Antibody variants against a Fusarium cyanovirin-N domain-containing protein

The target is a cyanovirin-N domain-containing protein from Fusarium: MRFAITLLPFILPALATDHKACDCQINNGKGWKYDWQLTFNVCVDNYQQTAEYDNGAGRCIANPHVRLDGDRFYDNCKELAQKGWYPVVNGAIDTTQPKIYARQGGSGCYN

The starting antibody Fv, numbered sequentially along each chain: VH: QITLKESGPTLVKPTQTLTLTCTFSGFSLPSNHVMVSWIRQPPGKALEWLASISGSDDKYYNPSLKSRLTVTKDTSKNQVVLTMTNMDPVDTATYYCARIYYYYFDYWGQGTLVTVSS VL: DIQMTQSPSSLSTSVGDRVTITCRASQDISDDLAWYQQKPGKAPKLLIYDATSLQSGVASRFSGSGSGTDFTFTISSLQPEDVATYFCQQTLGPSYTFGQGTKLEIK

Computed backbone of the complex, before any changes:
Amino acid sequence: MRFAITLLPFILPALATDHKACDCQINNGKGWKYDWQLTFNVCVDNYQQTAEYDNGAGRCIANPHVRLDGDRFYDNCKELAQKGWYPVVNGAIDTTQPKIYARQGGSGCYN
Amino acid sequence: QITLKESGPTLVKPTQTLTLTCTFSGFSLPSNHVMVSWIRQPPGKALEWLASISGSDDKYYNPSLKSRLTVTKDTSKNQVVLTMTNMDPVDTATYYCARIYYYYFDYWGQGTLVTVSS
Amino acid sequence: DIQMTQSPSSLSTSVGDRVTITCRASQDISDDLAWYQQKPGKAPKLLIYDATSLQSGVASRFSGSGSGTDFTFTISSLQPEDVATYFCQQTLGPSYTFGQGTKLEIK
Repeated sequence: MRFAITLLPFILPALATDHKACDCQINNGKGWKYDWQLTFNVCVDNYQQTAEYDNGAGRCIANPHVRLDGDRFYDNCKELAQKGWYPVVNGAIDTTQPKIYARQGGSGCYN
Repeated sequence: QITLKESGPTLVKPTQTLTLTCTFSGFSLPSNHVMVSWIRQPPGKALEWLASISGSDDKYYNPSLKSRLTVTKDTSKNQVVLTMTNMDPVDTATYYCARIYYYYFDYWGQGTLVTVSS
Repeated sequence: DIQMTQSPSSLSTSVGDRVTITCRASQDISDDLAWYQQKPGKAPKLLIYDATSLQSGVASRFSGSGSGTDFTFTISSLQPEDVATYFCQQTLGPSYTFGQGTKLEIK
């Protein structure tokens, strides 16, 4: 399986590692760092039925019965960092505020 | 103190529909990390998960039984209701409701034995 | 569905003995495994979560180990009150499944 290069059906030589929790990270030229608002935006926008942002952990945590695909979470963080995300005010995404941008977006995932 | 309690009929005839109510206290369903589930145990046999429901009304069903199961809730009454259609003697079991906290069943009701017999 | 195979199905041993029960998953479930104790006529009680973590209020003689597909539950020194059926559960989902159980008795 590692060298099934056309891994179109089921992923790259890594099976998508299914995870309990993921967060987004940004890099603006000084290394990767966690960003809670990017994480919140991705969790609410892309995972509204399968995960919930946990304020205590600062992570998008999978609901019972499901897990998070790490590669897809990474792509969601990367794409939103480039498009721009909104501040979180009073526990909700506030689209009346200016967007925030980063040079690079990425993620970390945990079990 | 977290508690759950099952209520409903203890005897059901074949082909009838079973309706069980789980009444819980000491927690609520505001977060999707907390769910209420139904699990059954035929006498002397393994536990079998049936269904789960969250506060946002996400529902999960055992695929082998999905066509026969419906789970609903009334959050104002702290109740979850299981409906199982077309009962058969093989469905005789103790039926439990239990709380999922994140990933584990940490609190269980005492269970109610449901016998399916002519 | 992920099948959980548990062994032995029953075990009879003496107070003070070490008890070992195994559980095998039909696929890799990482550490997504729980162990439960069920006494006759009672609801199950959670003992071990995440394969190795002891639930609050559970005696330290209970422990769990393993990851992936092979898991072990241990009672370091059997006590009279430990007579029960023990079973594992995979918590990966989406369909939760349980082992058949191990009935533990004292000689």

Every structure and binding outcome described here comes from computation, not from experiment.

1. Light-chain Leu92Asp/Tyr96Ile, in CDR-L3, is predicted to bind worse than the start, which remains the working design. Leu92 originally rests against target Arg67, while Tyr96 lies against target His65 and hydrogen-bonds to its backbone. The variant cannot be placed reliably. Isoleucine lacks tyrosine's hydroxyl, a plausible cost, but the effects of the two mutations cannot be separated.

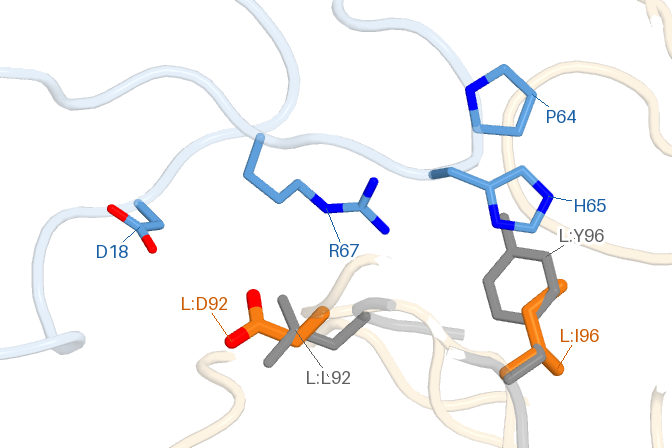
Light-chain Leu92Asp/Tyr96Ile near target Pro64, His65 and Arg67, with old side chains gray, new ones orange and target residues blue. These views use one predicted model apiece and draw its polar contacts as dashes; the text counts only contacts that most of the models share.

2. Light-chain Pro94Leu, also in CDR-L3, is inferior by the score and is dropped. The backbone of Pro94 hydrogen-bonds to target His65, whereas the leucine variant has no dependable pose. Proline restricts backbone motion, so it may help hold the loop in shape for that bond.

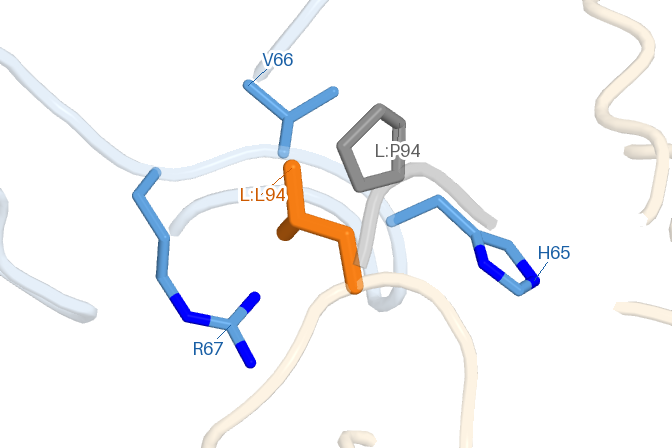
Light-chain Pro94Leu beside target His65, Val66 and Arg67.

3. Heavy-chain Ile100Leu, in CDR-H3, is predicted to bind better and becomes the working design. Isoleucine touches target Pro64; leucine reaches His65 as well. Moving the branch one carbon outward probably fits this surface more closely. Elsewhere, light-chain Pro94 gains contact with target Pro13 and Ala14, and heavy-chain Tyr103 loses its hydrogen bond to the backbone of target Lys20.

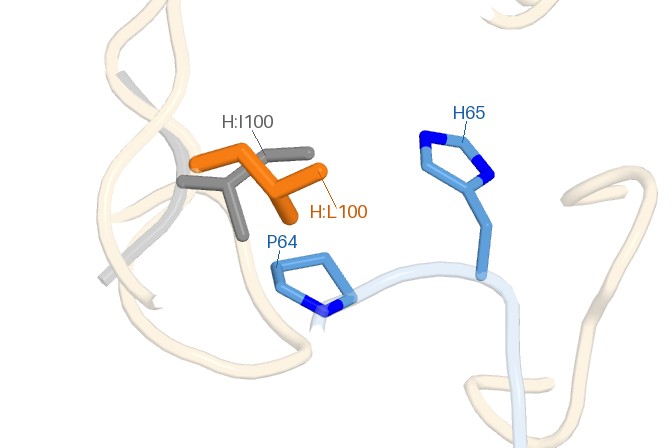
Heavy-chain Ile100Leu with target Pro64 and His65.

4. With heavy-chain Ser52Thr/Tyr103Asn, the antibody is predicted to bind far worse, and neither mutation is kept. Ser52, in CDR-H2, touches and hydrogen-bonds to target His65. Tyr103, in CDR-H3, lies against target Lys20, Pro64 and Arg67 and hydrogen-bonds to the backbone of Ala62. The new contacts are uncertain. Asparagine may be too small to replace the ring, or threonine's extra methyl may crowd the histidine.

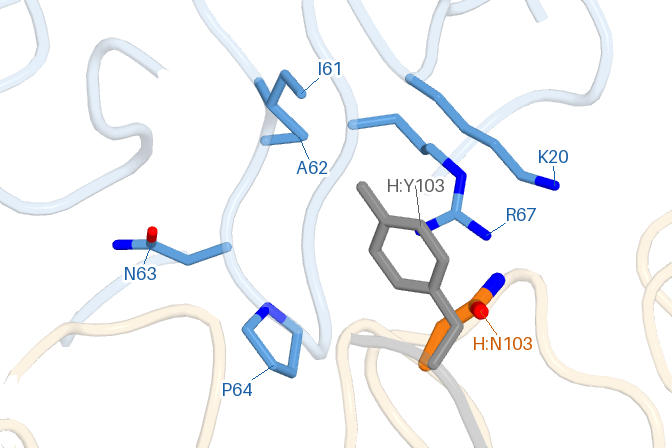
Heavy-chain Tyr103Asn with target Lys20, Ala62, Pro64 and Arg67.

5. Heavy-chain Tyr60Leu, in CDR-H2, is far inferior by the score, so tyrosine stays. Tyr60 sits against target His65 and Val66, and with leucine no convincing complex emerges. Hydrophobicity alone seems insufficient here; the reach and flat face of the ring probably matter.

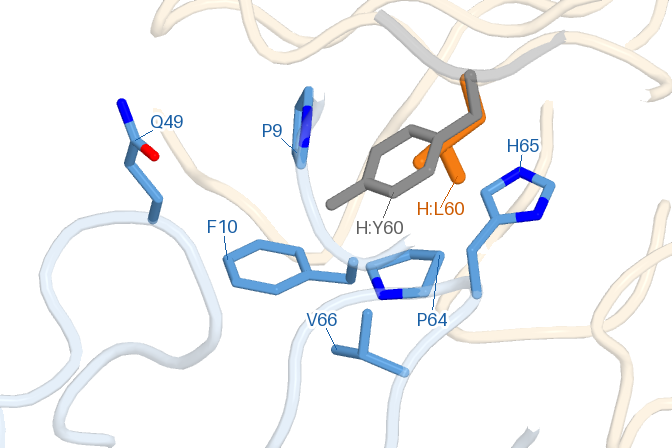
Heavy-chain Tyr60Leu near target Pro64, His65 and Val66.

6. The CDR-H1 mutation heavy-chain His33Thr is predicted to bind worse and is set aside. His33 contacts target Glu52, Ile61 and Asn63 and hydrogen-bonds to the backbone of Ile61. The variant's placement is unresolved. Threonine can also form hydrogen bonds, but it is probably too short to span the same surface.

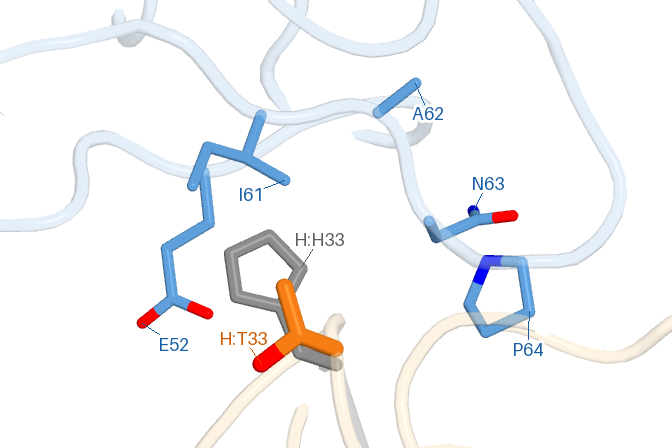
Heavy-chain His33Thr with target Glu52, Ile61 and Asn63.

7. Heavy-chain Tyr60Leu/Leu100Val is far inferior to the working design by the score and is discarded. It alters both the ring lying against target His65 and Val66 and the leucine touching target Pro64 and His65, leaving no trustworthy pose. Since Tyr60Leu alone already carries a large penalty, this variant says little about the shorter valine.

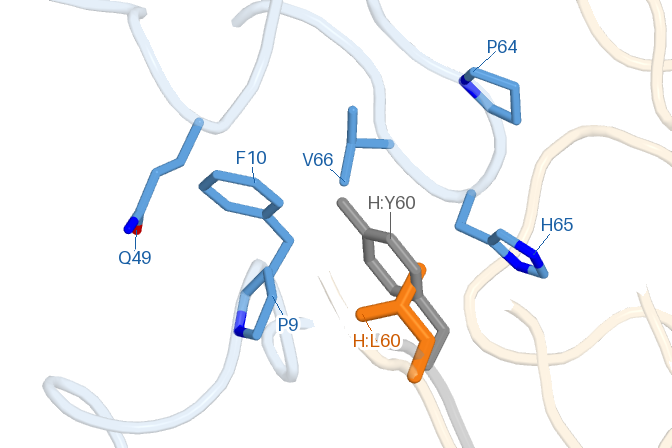
Heavy-chain Tyr60Leu, from the paired variant, with target Pro64, His65 and Val66.

8. Combining heavy-chain Tyr103Thr with light-chain Thr91Lys gives a variant predicted to bind far worse, and the working design stands. Tyr103 covers target Lys20, Pro64 and Arg67, while the backbone of Thr91, in CDR-L3, hydrogen-bonds to that arginine. Neither replacement can be positioned with confidence. Losing the ring may be costly, as may adding a positive charge near basic target residues.

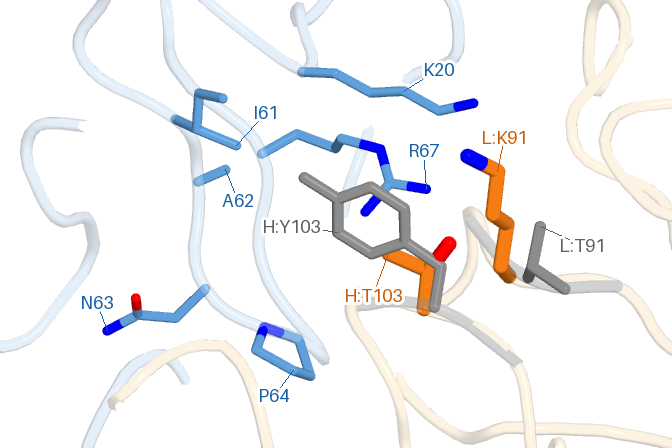
Heavy-chain Tyr103Thr and light-chain Thr91Lys near target Lys20, Pro64 and Arg67.

9. Heavy-chain Tyr102Met with light-chain Asp50Tyr is far inferior by the score and is not retained. Tyr102, in CDR-H3, hydrogen-bonds to target Asp54 and leans on Ile61. Asp50, in CDR-L2, forms a salt bridge with target Lys20. No reliable pose shows the new contacts, but methionine lacks the hydroxyl and tyrosine lacks the negative charge, so either mutation could be responsible.

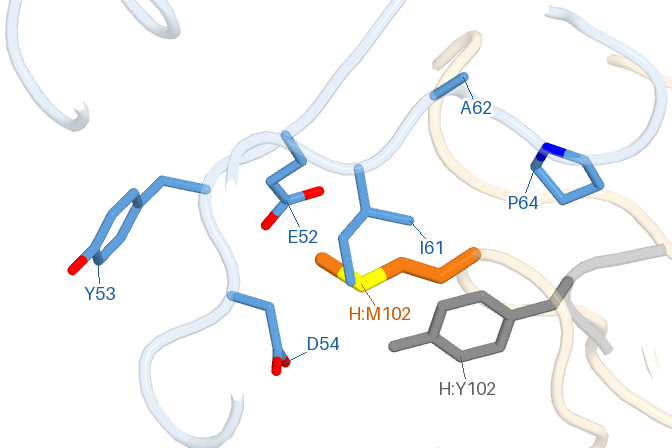
Heavy-chain Tyr102Met beside target Asp54 and Ile61.

10. Light-chain Leu92Phe/Pro94Met is superior by the score, and both mutations enter the working design. Beforehand, Leu92 is modelled against target Ala14, Leu15 and Ala16; Phe92 only grazes target Arg67. Met94 keeps the backbone hydrogen bond to target His65 and now nestles against that residue, giving up proline's contact with target Pro13 and Ala14. Light-chain Asp28 also loses contact with target Ala16. The added packing around the histidine may help, but neither mutation can be credited alone.

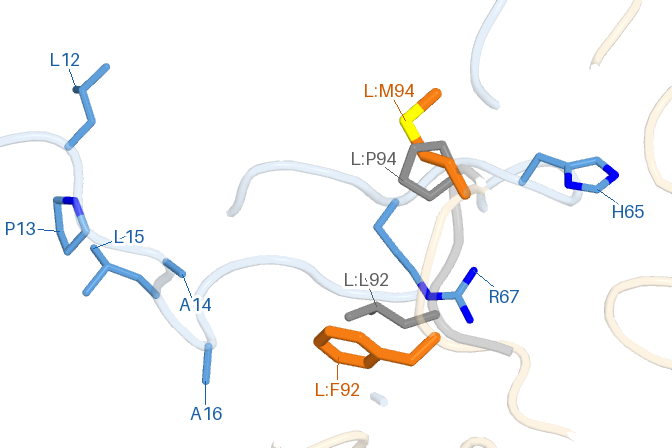
Light-chain Leu92Phe/Pro94Met with target Pro13, Ala14, Leu15, Ala16, His65 and Arg67.

11. Heavy-chain Ser31His/Asn32Val, in CDR-H1, is predicted to bind far worse and is dropped. Both original residues hydrogen-bond to target Glu52, Ser31 through its side chain and Asn32 through its backbone. The variant has no well-defined position on the target. The larger histidine might disrupt the first bond, or the branched valine might shift the backbone that makes the second.

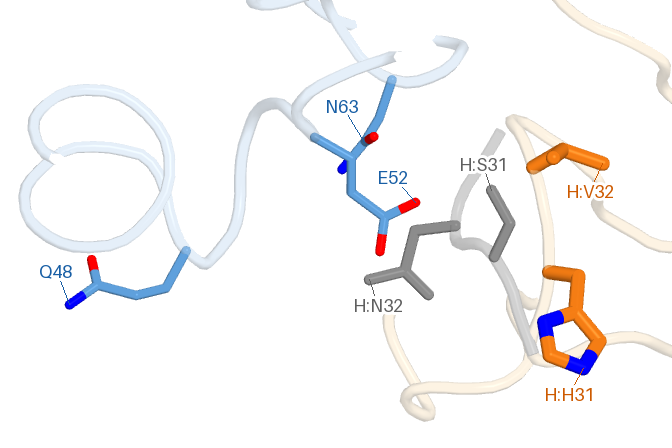
Heavy-chain Ser31His/Asn32Val near target Gln48, Glu52 and Asn63.

12. Light-chain Asp50Arg/Phe92Asn is inferior by the score, leaving the working design unchanged. Asp50 pairs with target Lys20, whereas Arg50 makes no lasting target contact. Asn92 forms a backbone hydrogen bond to target Arg67, which Phe92 only brushes. The lost salt bridge and reversed charge plausibly outweigh that new bond.

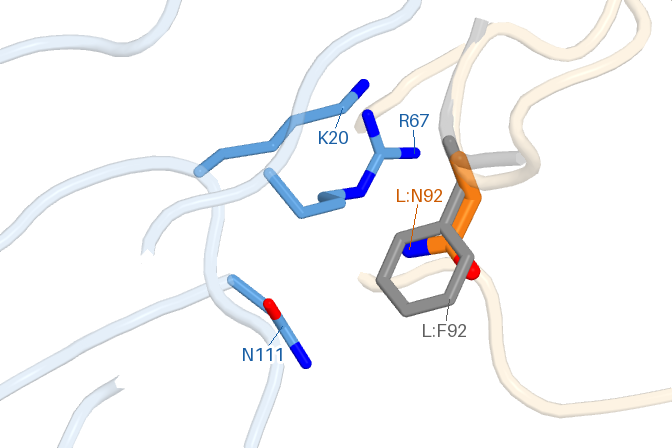
Light-chain Phe92Asn with target Lys20, Arg67 and Asn111.

13. A variant carrying heavy-chain Tyr104Arg and light-chain Ser30Asn is predicted to bind far worse and is set aside. Tyr104, in CDR-H3, has only marginal contact with target Lys20, as does Ser30, in CDR-L1, with target Asn111. These faint contacts do not explain so large a drop, and the new pose is uncertain. Repulsion between the arginine and target Lys20 is one possibility.

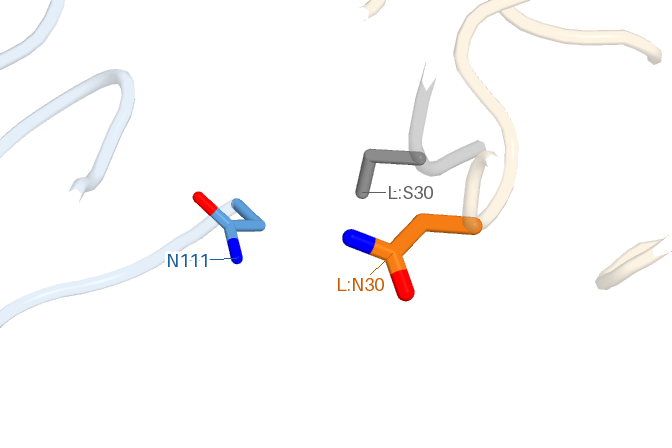
Light-chain Ser30Asn beside target Asn111.

14. Heavy-chain Pro30Ser with light-chain Met94Pro is predicted to bind far better and becomes the working design. Heavy-chain position 30, in CDR-H1, makes no persistent target contact as either residue. The restored light-chain Pro94 keeps the backbone hydrogen bond to target His65 but loses methionine's packing there. The contacts do not account for the gain, which may reflect the shape or flexibility of either loop.

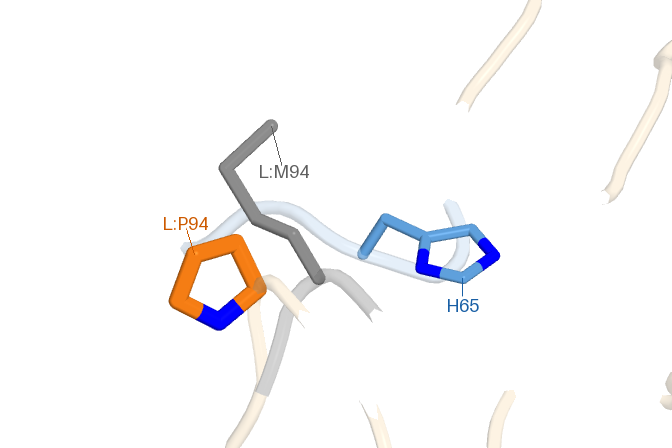
Light-chain Met94Pro beside target His65.

15. Heavy-chain Leu100Asn is far inferior by the score, so leucine is retained. Leu100 fits against target Pro64 and His65, while the asparagine variant yields no credible pose. The two side chains branch alike, which suggests that polarity is the problem: an amide is costly to bury against a proline ring without hydrogen-bond partners.

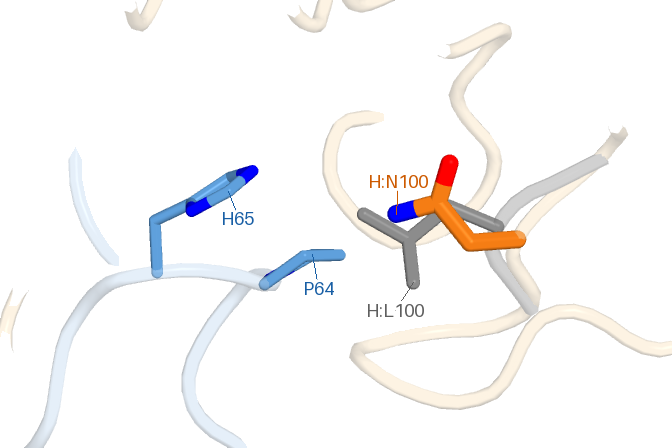
Heavy-chain Leu100Asn with target Pro64 and His65.

The best design overall is variant 14, which differs from the start by heavy-chain Pro30Ser/Ile100Leu and light-chain Leu92Phe. It is predicted to bind far better than the start, with moderate confidence in its modelled interface.

Its sequence is: VH: QITLKESGPTLVKPTQTLTLTCTFSGFSLSSNHVMVSWIRQPPGKALEWLASISGSDDKYYNPSLKSRLTVTKDTSKNQVVLTMTNMDPVDTATYYCARLYYYYFDYWGQGTLVTVSS VL: DIQMTQSPSSLSTSVGDRVTITCRASQDISDDLAWYQQKPGKAPKLLIYDATSLQSGVASRFSGSGSGTDFTFTISSLQPEDVATYFCQQTFGPSYTFGQGTKLEIK

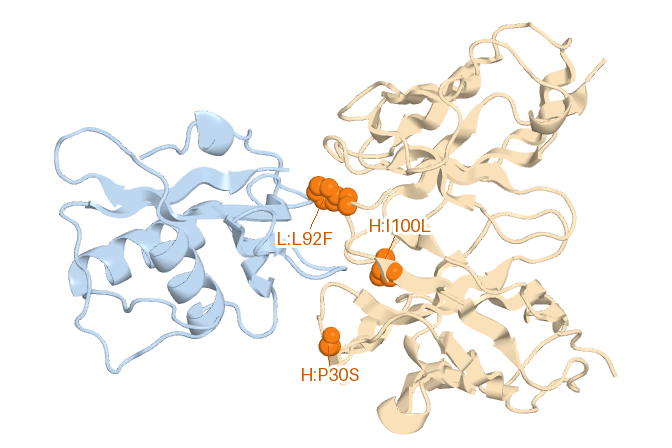
The whole final complex, with the target pale blue, the binder pale orange and side chains that differ from the start as orange spheres.

The predictions favor a binder that surrounds the target loop at Pro64, His65 and Val66. Single mutations give the clearest evidence: leucine over isoleucine or asparagine at heavy-chain 100, tyrosine over leucine at heavy-chain 60, and proline over leucine at light-chain 94. Heavy-chain Met35, Trp49, Ser52 and Tyr103 and light-chain Tyr96 complete this enclosure.

Along the target strands bearing Glu52, Asp54 and Ile61, the predictions favor hydrogen-bonding residues: heavy-chain His33 and, on evidence from paired mutations, heavy-chain Ser31, Asn32 and Tyr102. The basic target residues suit acidic partners, with light-chain Asp31, Asp32 and Asp50 pairing with target Lys20, and light-chain Asp32 also reaching target Arg67. Light-chain Thr91 and Phe92 hold that arginine through their backbones.

The predictions argue against shrinking the contacting aromatic side chains or making heavy-chain 100 polar. Less directly, because each such change comes with a second mutation, they also argue against adding positive charge near target Lys20 and Arg67.